# Reshaping a minibinder against a Bacillota phage protein

The target is a phage protein from Bacillota, or possibly one domain of it. Its binding site spans helices and loops and is rich in charged side chains.

Target sequence: MARQKKVTINEVEYTLQSVSPRWYFDLNDRYGMTGGKKNTAGYIDELFKNVVVEPSEIKMQGLNYFDEMDGGIALTEQLMKEAESFLRGGK

Starting minibinder, 92 residues: SYELTEEQKKVLNKIFKKYLGISFKEFEELFDKAIEKNPERFARLRRSNMKNFKRFFEEYEEAGGNEEHKKALLESQIESLKLVLKEIKKEQ

Predicted complex (target, then binder):
């Protein structure tokens, strides 16, 4: 059964859902996060689309969700860190 | 702004017909109607969706012979498009 966690970043609530360890490590390999040529934007885009289940706008837009937001880079980094912490830490 | 090539439109049409049950042109027409009814929201969603298409084609090409990567990209794109289609249909 997939685990879920709610996090609040800058007054917006996100619902995260766990993925399998194989999926997560395959993602990292595909985008070069374990070494080689990194594609950070592709990594974040797929991470958000597969781990963030609410708001559904993120599943529709991925990384693009933050493109037109004030402070969008910082919000992107914060959500990525929350998602990674959730997947790695299990908390 | 990103523009699709004719080859890319043909590929998208195949994806739409196979996985979404409509042609790509029908999807575009539904989007146009949604924009007429709520321009600010759906113009923003269309810009985002075009960026998704750009990334999809770039990464699909970069994946080369990595069929698992291509499958993951396609699955992710299909799930995103299902949600987009649901939203633009609500405005009909």
């Amino acid at each position: 059964m997939a685990r879920q966690k709610k996090v609040t970043i800058n007054e917006v609530e996100y619902t995260l859902q766990s993925v399998s360890p194989r999926w997560y490590f395959d993602l990292n390999d595909r985008y070069g996060m374990t070494g080689g040529k990194k594609n950070t934007a592709g990594y974040i885009d797929e991470l958000f689309k597969n781990v963030v289940v609410e708001p559904s706008e993120i599943k529709m837009q991925g990384l693009n969700y933050f493109d037109e937001m004030d402070g969008g880079i910082a919000l992107t980094e914060q959500l990525m860190k929350e998602a990674e912490s959730f997947l790695r830490g299990g908390k | 702004s990103y523009e699709l090539t004719e080859e890319q439109k043909k590929v998208l049409n195949k994806i739409f017909k196979k996985y979404l049950g409509i042609s790509f042109k029908e999807f575009e027409e539904l989007f146009d109607k949604a924009i007429e009814k709520n321009p600010e929201r759906f113009a923003r969603l269309r810009r985002s969706n075009m960026k998704n298409f750009k990334r999809f084609f770039e990464e699909y090409e970069e994946a080369g012979g990595n069929e698992e990567h291509k499958k993951a990209l396609l699955e992710s794109q299909i799930e995103s498009l299902k949600l987009v289609l649901k939203e633009i249909k609500k405005e009909q």

The site includes the target's acidic D45, E46, D67 and E68, its basic K49, and the less polar Y31 and M60. The binder faces it with helices 3 and 4. All structures and binding effects here are computed predictions, and experiments might show something different.

Each trial makes several swaps in the parent sequence, the best design so far. Below, target residues are marked as such, and all others belong to the binder.

## Trial 1: S48T, L73R, S80W, E87Y

What happens when helix 3 gains a threonine, and helix 4 an arginine and two aromatics? Predicted binding is much weaker. In the parent sequence, S80 hydrogen-bonds to the backbone of target K59 and M60, while E87 rests against target M60. Larger rings may crowd this patch, but the variant cannot be placed reliably, so its contacts are unknown.

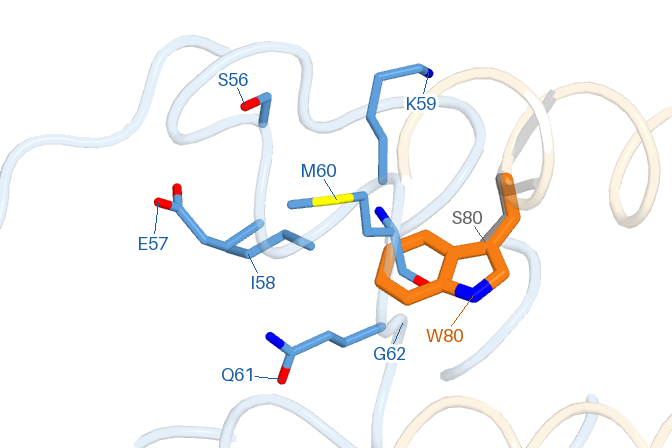
S80W is overlaid on the parent sequence's pose near target K59, M60 and Q61, with the old side chain gray, the new one orange and target residues blue. Dashes in these pictures mark polar contacts in a single prediction; the text goes by what most predictions agree on, which may be fewer bonds.

## Trial 2: L45Q, R47F, L73H, S80D

How does the binder fare with two leucines made polar, plus a new phenylalanine and aspartate? The set is computed to be highly unfavorable. It replaces L45, which lies against target M60 and Q61, and removes R47's salt bridge to target E68. Aspartate also cannot donate a hydrogen bond as S80 can. With no trustworthy bound structure, these remain possible causes.

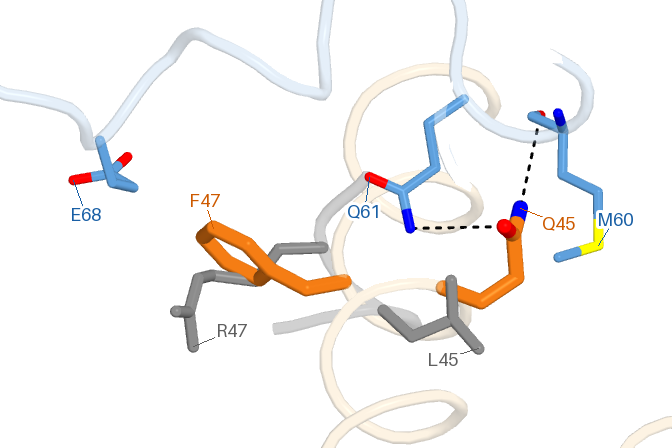
L45Q and R47F are shown with target M60, Q61 and E68.

## Trial 3: K51R, R55F, S80L, L83V

What comes of changing two basic residues on helix 3 along with two uncharged ones on helix 4? These swaps are expected to hurt badly. Phenylalanine cannot reproduce R55's salt bridges to target D45 and E46, and leucine lacks S80's hydroxyl. Losing those polar groups may matter, though the variant's placement is too uncertain to tell.

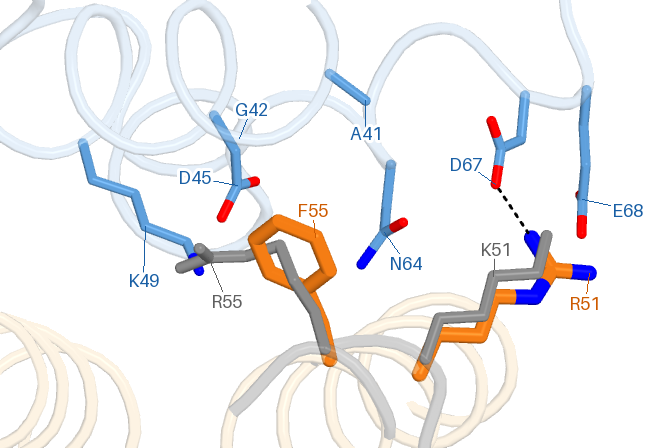
R55F and K51R appear beside target D45, K49, N64 and D67.

## Trial 4: Q77E, S80R

Does adding an acid and a base to helix 4 change anything? Predicted binding is stronger, and both swaps enter the parent sequence. R80 keeps a hydrogen bond to the backbone of target M60, gives up the one to target K59, and lies along target K49 and M60. Its long chain may offset the like charge of target K49.

Q77 only grazes the target, and E77 makes no lasting contact. Meanwhile, N52 trades bonds to target M60 and N64 for one to the backbone of target Q61, and E59 loses its bond to target N39. Neither swap can be credited alone.

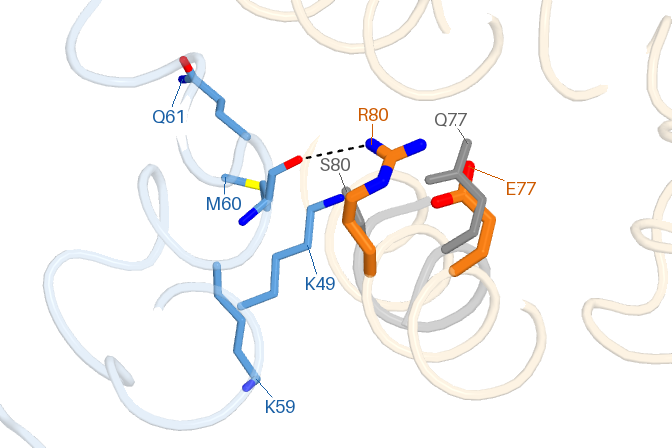
S80R and Q77E are drawn with target K49, K59, M60 and Q61.

## Trial 5: K51G, N52T, R80F, V84F

What if two helix 3 side chains shorten while helix 4 gains two phenylalanines? This is predicted to weaken binding greatly, and no dependable complex emerges. Glycine removes K51's salt bridge to target D67 and tends to destabilize helices. N52's hydrogen bonds may also be lost, and the rings may fit poorly around target M60.

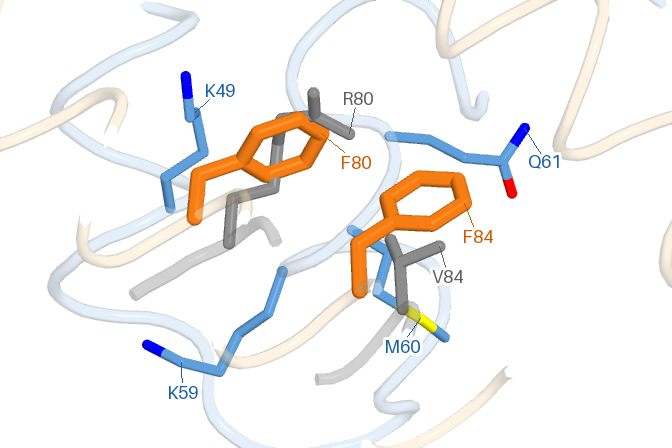
R80F and V84F are shown near target K49, K59 and M60.

## Trial 6: L45F, R47Y, N52E, E59A

How does helix 3 take two aromatics and a relocated acid? The combination is computed to be very unfavorable. F45 keeps leucine's partners, but Y47 loses the salt bridge to target E68, and A59 loses contact with target Y31. E52 pairs with target K49 yet sits near the negative target D45, while R55 loses its bridge to target E46. The losses plausibly outweigh the new pairing.

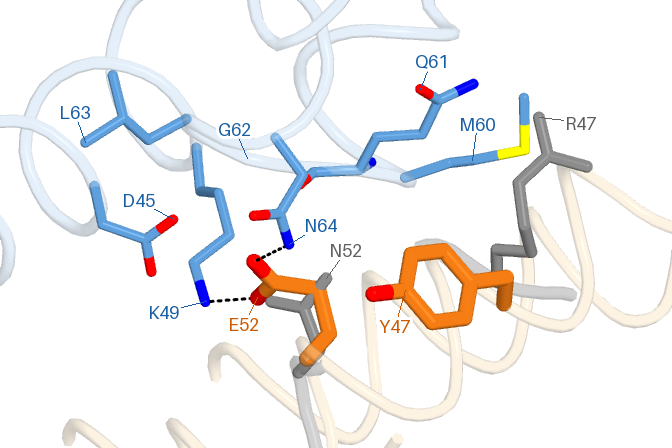
N52E and R47Y appear with target D45, K49, Q61 and N64.

## Trial 7: K51S, E59A, L73F

What follows from trimming two charged side chains and enlarging a leucine? Predicted binding is weaker. S51 hydrogen-bonds to target N64 but gives up the salt bridge to target D67. F73 settles against target Y31 as A59 lets go of it, and R55 exchanges its bridge to target E46 for a bond to target N64. The new contacts apparently fall short of the old.

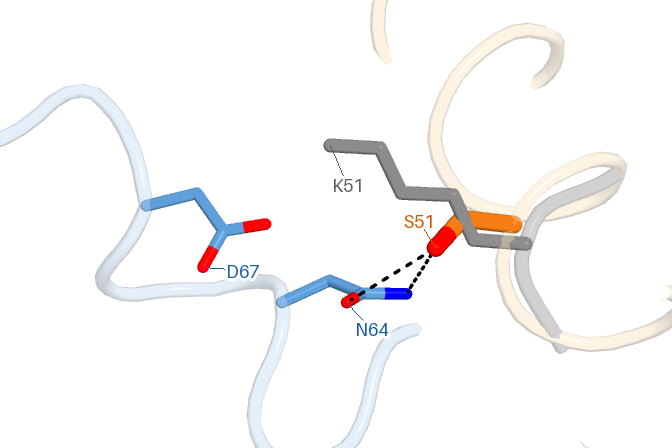
K51S is drawn beside target N64 and D67.

## Trial 8: K18E, R41K, R80T, V84A

Do smaller residues at 80 and 84 matter, alongside swaps on helices 1 and 3? Predicted binding is about the same, so the parent sequence stays. T80 still touches target M60, A84 scarcely reaches it, and K41 loses arginine's salt bridge to target E57. Position 18 has no stable partner either way. New hydrogen bonds from S48 and N52 to target N64 may compensate.

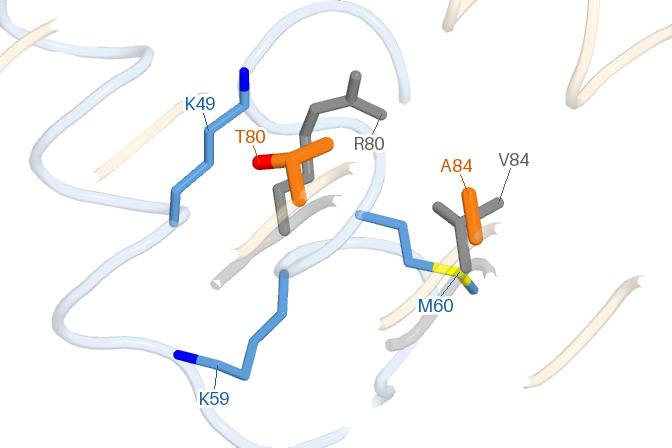
R80T and V84A are shown with target K49, K59 and M60.

## Trial 9: S48A, E62A, S76T

What do two alanines on helix 3 and a threonine on helix 4 do? They are predicted to strengthen binding, and all three are carried forward. T76 keeps serine's hydrogen bond to target E46, adds one to target N50, and nestles against target E46 and K49. A hydroxyl with an extra methyl seems to suit this spot, although the alanines, which favor helices, may contribute.

A48 still meets target Q61, and position 62 stays off the interface. Elsewhere, H69 takes over the bond to target Y31 as E59 turns to target N39, and R55 loses its bridge to target E46.

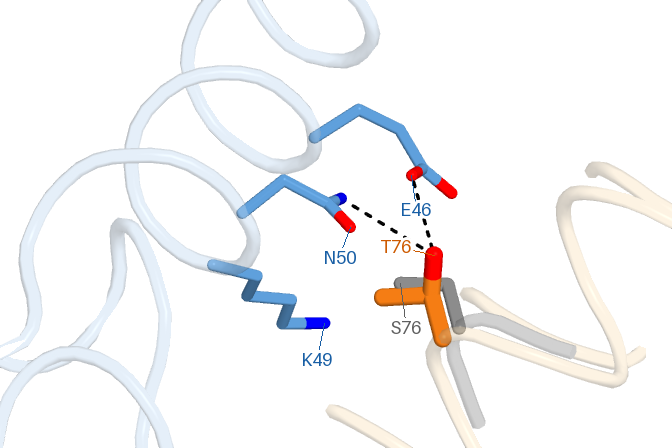
S76T appears among target E46, K49 and N50.

## Trial 10: K51R, T76D, R80T, V84M

How does aspartate at 76 fare with three accompanying swaps? Predicted binding is far weaker. D76 loses threonine's two hydrogen bonds and puts a negative charge beside target E46, making repulsion a likely cause. R51 retains lysine's contacts, and T80 and M84 both touch target M60, though T80 lacks arginine's backbone bond.

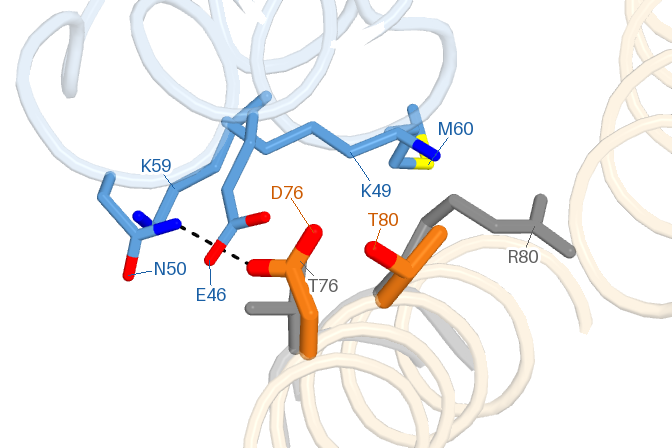
T76D and R80T are drawn with target E46, K49, N50 and M60.

## Trial 11: R47L, A48L, E59N, L73R

What is the effect of two adjacent leucines, an asparagine and an arginine? Together they are expected to hurt considerably. L47 cannot form the salt bridge to target E68, and N59 loses the hydrogen bond to target N39. L48 finds no new partner, and R73 only brushes the surface. K51's bridge to target D67 and H69's bond to target Y31 also vanish, suggesting widespread loosening.

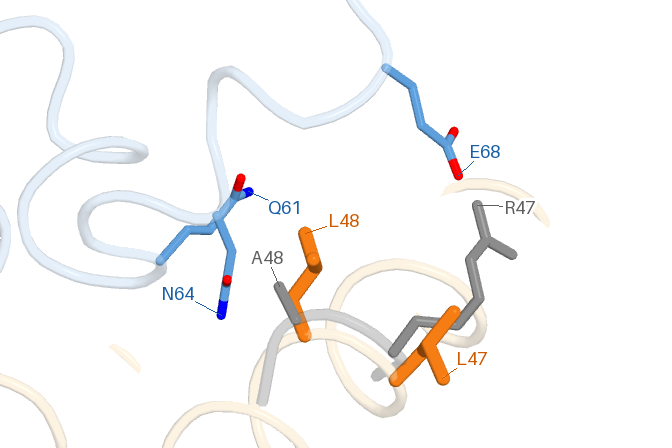
A48L and R47L are shown beside target Q61, N64 and E68.

## Trial 12: A48K, E79K, E87Q

What if the binder becomes more positive? The change is computed to be strongly unfavorable. The small A48 sits against target Q61, where lysine may not fit, and K79 could repel target K59, which E79 lightly touches. Both ideas are tentative because the variant has no reliable docked position.

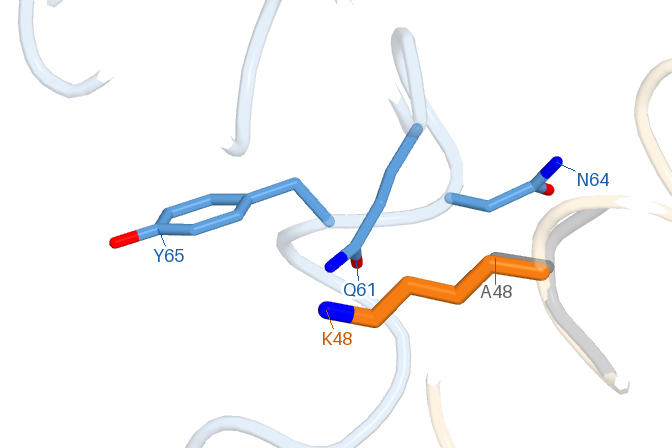
A48K is overlaid on the parent sequence's pose near target Q61, N64 and Y65.

## Trial 13: R44H, R55E, H69E, T76R

How does the interface respond to rearranged charges on both helices? Predicted binding is much weaker. R76 gains a salt bridge to target E46 and a bond to target Y31, but approaches the positive target R30. E55 faces the negative target D45, and E69 loses histidine's hold on target R30 and Y31. New hydrogen bonds from H44 and E55 seem insufficient to compensate.

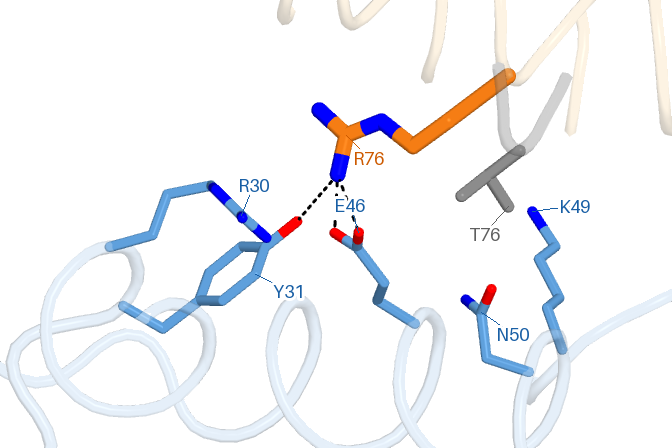
T76R appears with target R30, Y31, E46, K49 and N50.

## Trial 14: H69K, A72M, T76I

What do a lysine and two larger nonpolar residues bring to helix 4? They are predicted to weaken binding sharply. I76 still fits against target E46 and K49 but has no hydroxyl for hydrogen bonding. K69 bonds to the backbone of target R30 while abandoning target Y31, and M72 leans on target R30. Nonpolar contact appears a poor substitute for the lost bonds.

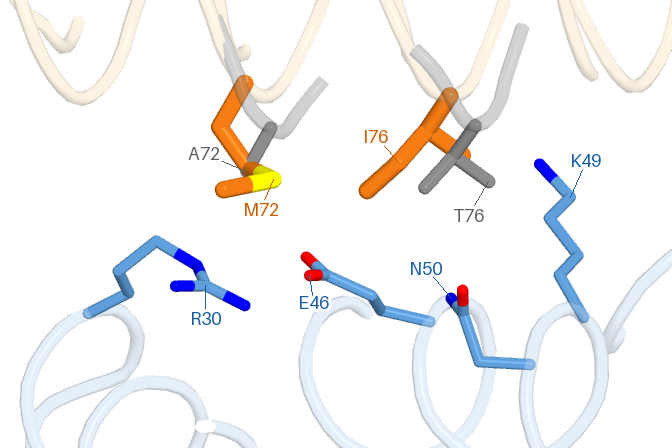
T76I and A72M are drawn near target R30, E46, K49 and N50.

## Trial 15: R44K, K54L, Y60S, E79D

What results when two charge-preserving swaps accompany a new leucine and serine? The set is expected to help, and all four join the parent sequence. R44 by now only skims target E68, whereas K44 hydrogen-bonds to the backbone of target Y65. L54, S60 and D79 make no persistent target contact. The new bond may explain the gain, but so might effects within the binder.

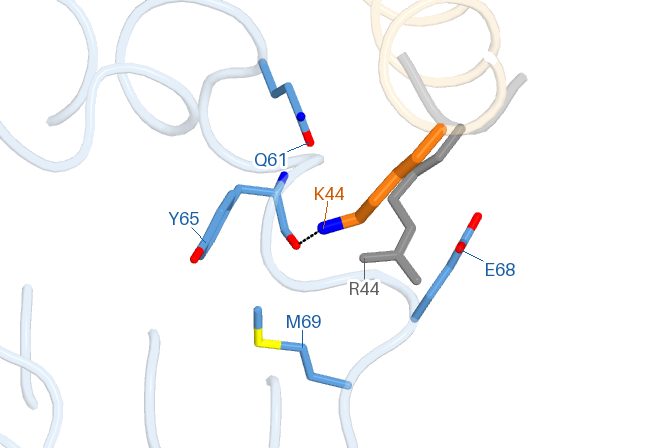
R44K is shown with target Q61, Y65, E68 and M69.

## Trial 16: E77Q, R80S, V84I

What happens when 77 and 80 revert and 84 becomes isoleucine? Predicted binding is essentially unchanged, and the swaps are not kept. S80 bonds to the backbone of target K59 instead of target M60, whose backbone N52 now engages. I84 preserves valine's contact with target M60. Arginine at 80 therefore looks dispensable in this setting.

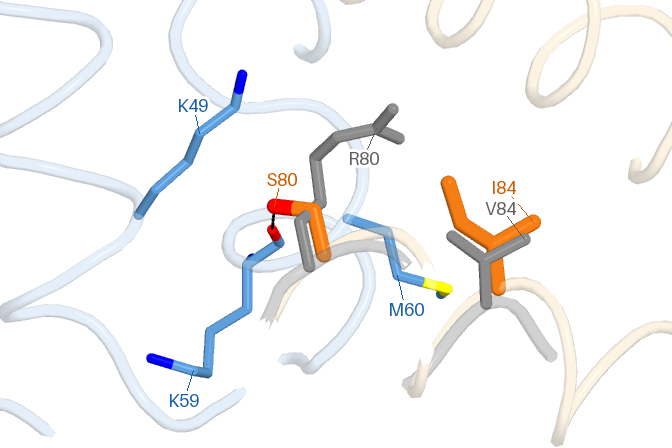
R80S and V84I appear beside target K49, K59 and M60.

## Trial 17: K44D, R47K

How does helix 3 fare with one charge reversed and another shortened? The pair is computed to be unfavorable. D44 loses the bond to the backbone of target Y65, and K47, though still positive, does not sustain the salt bridge to target E68. Arginine's reach may matter, or the nearby aspartate may disturb the pairing.

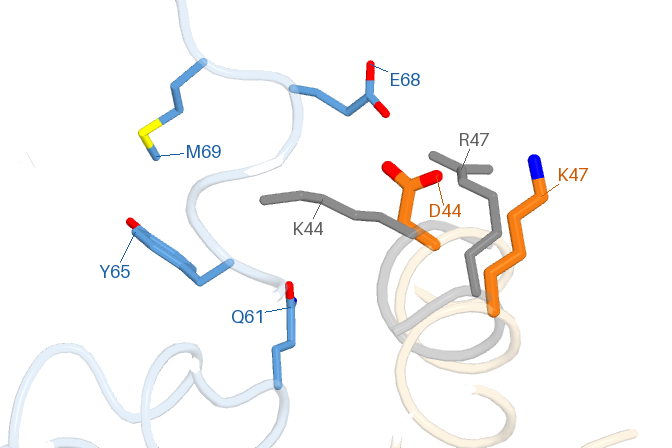
K44D and R47K are drawn with target Q61, Y65, E68 and M69.

## Trial 18: E68S, K71R

Do a serine and an arginine early in the binder's helix 4 make a difference? Predicted binding hardly moves, and the parent sequence is retained. Neither position holds a target contact before or after, which fits the result.

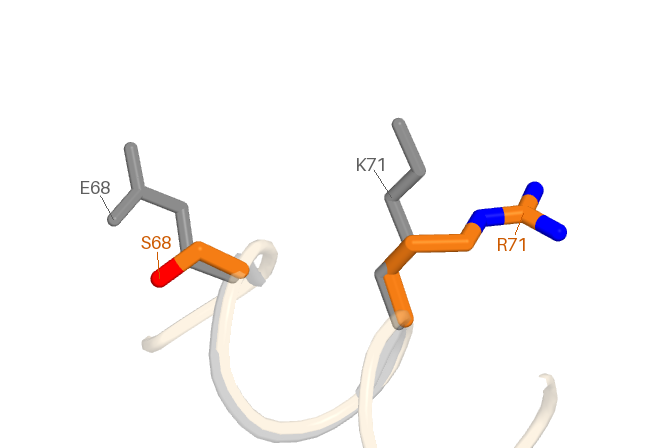
E68S and K71R are shown on the binder, with no target residue close enough to draw.

## The resulting design

The best design combines Q77E and S80R from trial 4, S48A, E62A and S76T from trial 9, and R44K, K54L, Y60S and E79D from trial 15. Its predicted binding is much stronger than the starting design's, and its interface is modelled with confidence.

Final sequence: SYELTEEQKKVLNKIFKKYLGISFKEFEELFDKAIEKNPERFAKLRRANMKNFLRFFEESEAAGGNEEHKKALLETEIDRLKLVLKEIKKEQ

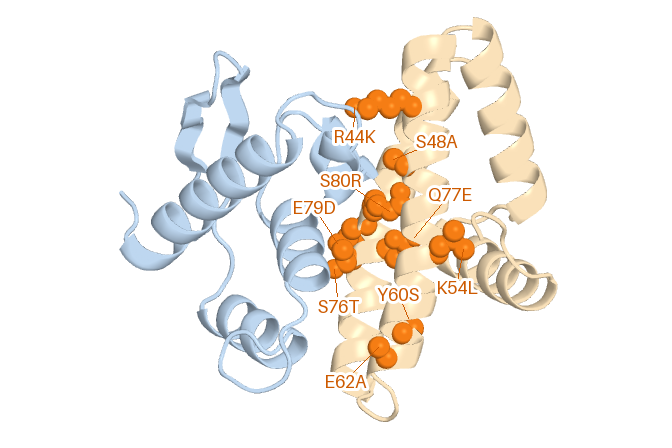
The whole final complex shows the target in pale blue, the binder in pale orange and the changed side chains as orange spheres.

## What this target wants from a binder

On helix 3, the predictions favor basic side chains facing the target's acids: R47 at target E68, K51 at target D67 and R55 near target D45. K44 and N52 supply hydrogen bonds to the target's backbone, E59 bonds to target N39, and L45 and a small residue at 48 cover target Q61.

On helix 4, they favor a compact hydroxyl side chain at 76, with threonine reaching target E46 and N50, and histidine at 69 against target R30 and Y31. L83, V84 and E87 surround target M60. Position 80 accepts arginine, serine or threonine, all hydrogen-bond donors.

The predictions disfavor sets that put acids at 44, 52, 55 or 76, bulk at 48, or large nonpolar residues or aspartate at 80, as well as those that replace R47 or H69. Because every swap comes with others, these preferences are inferences from combinations.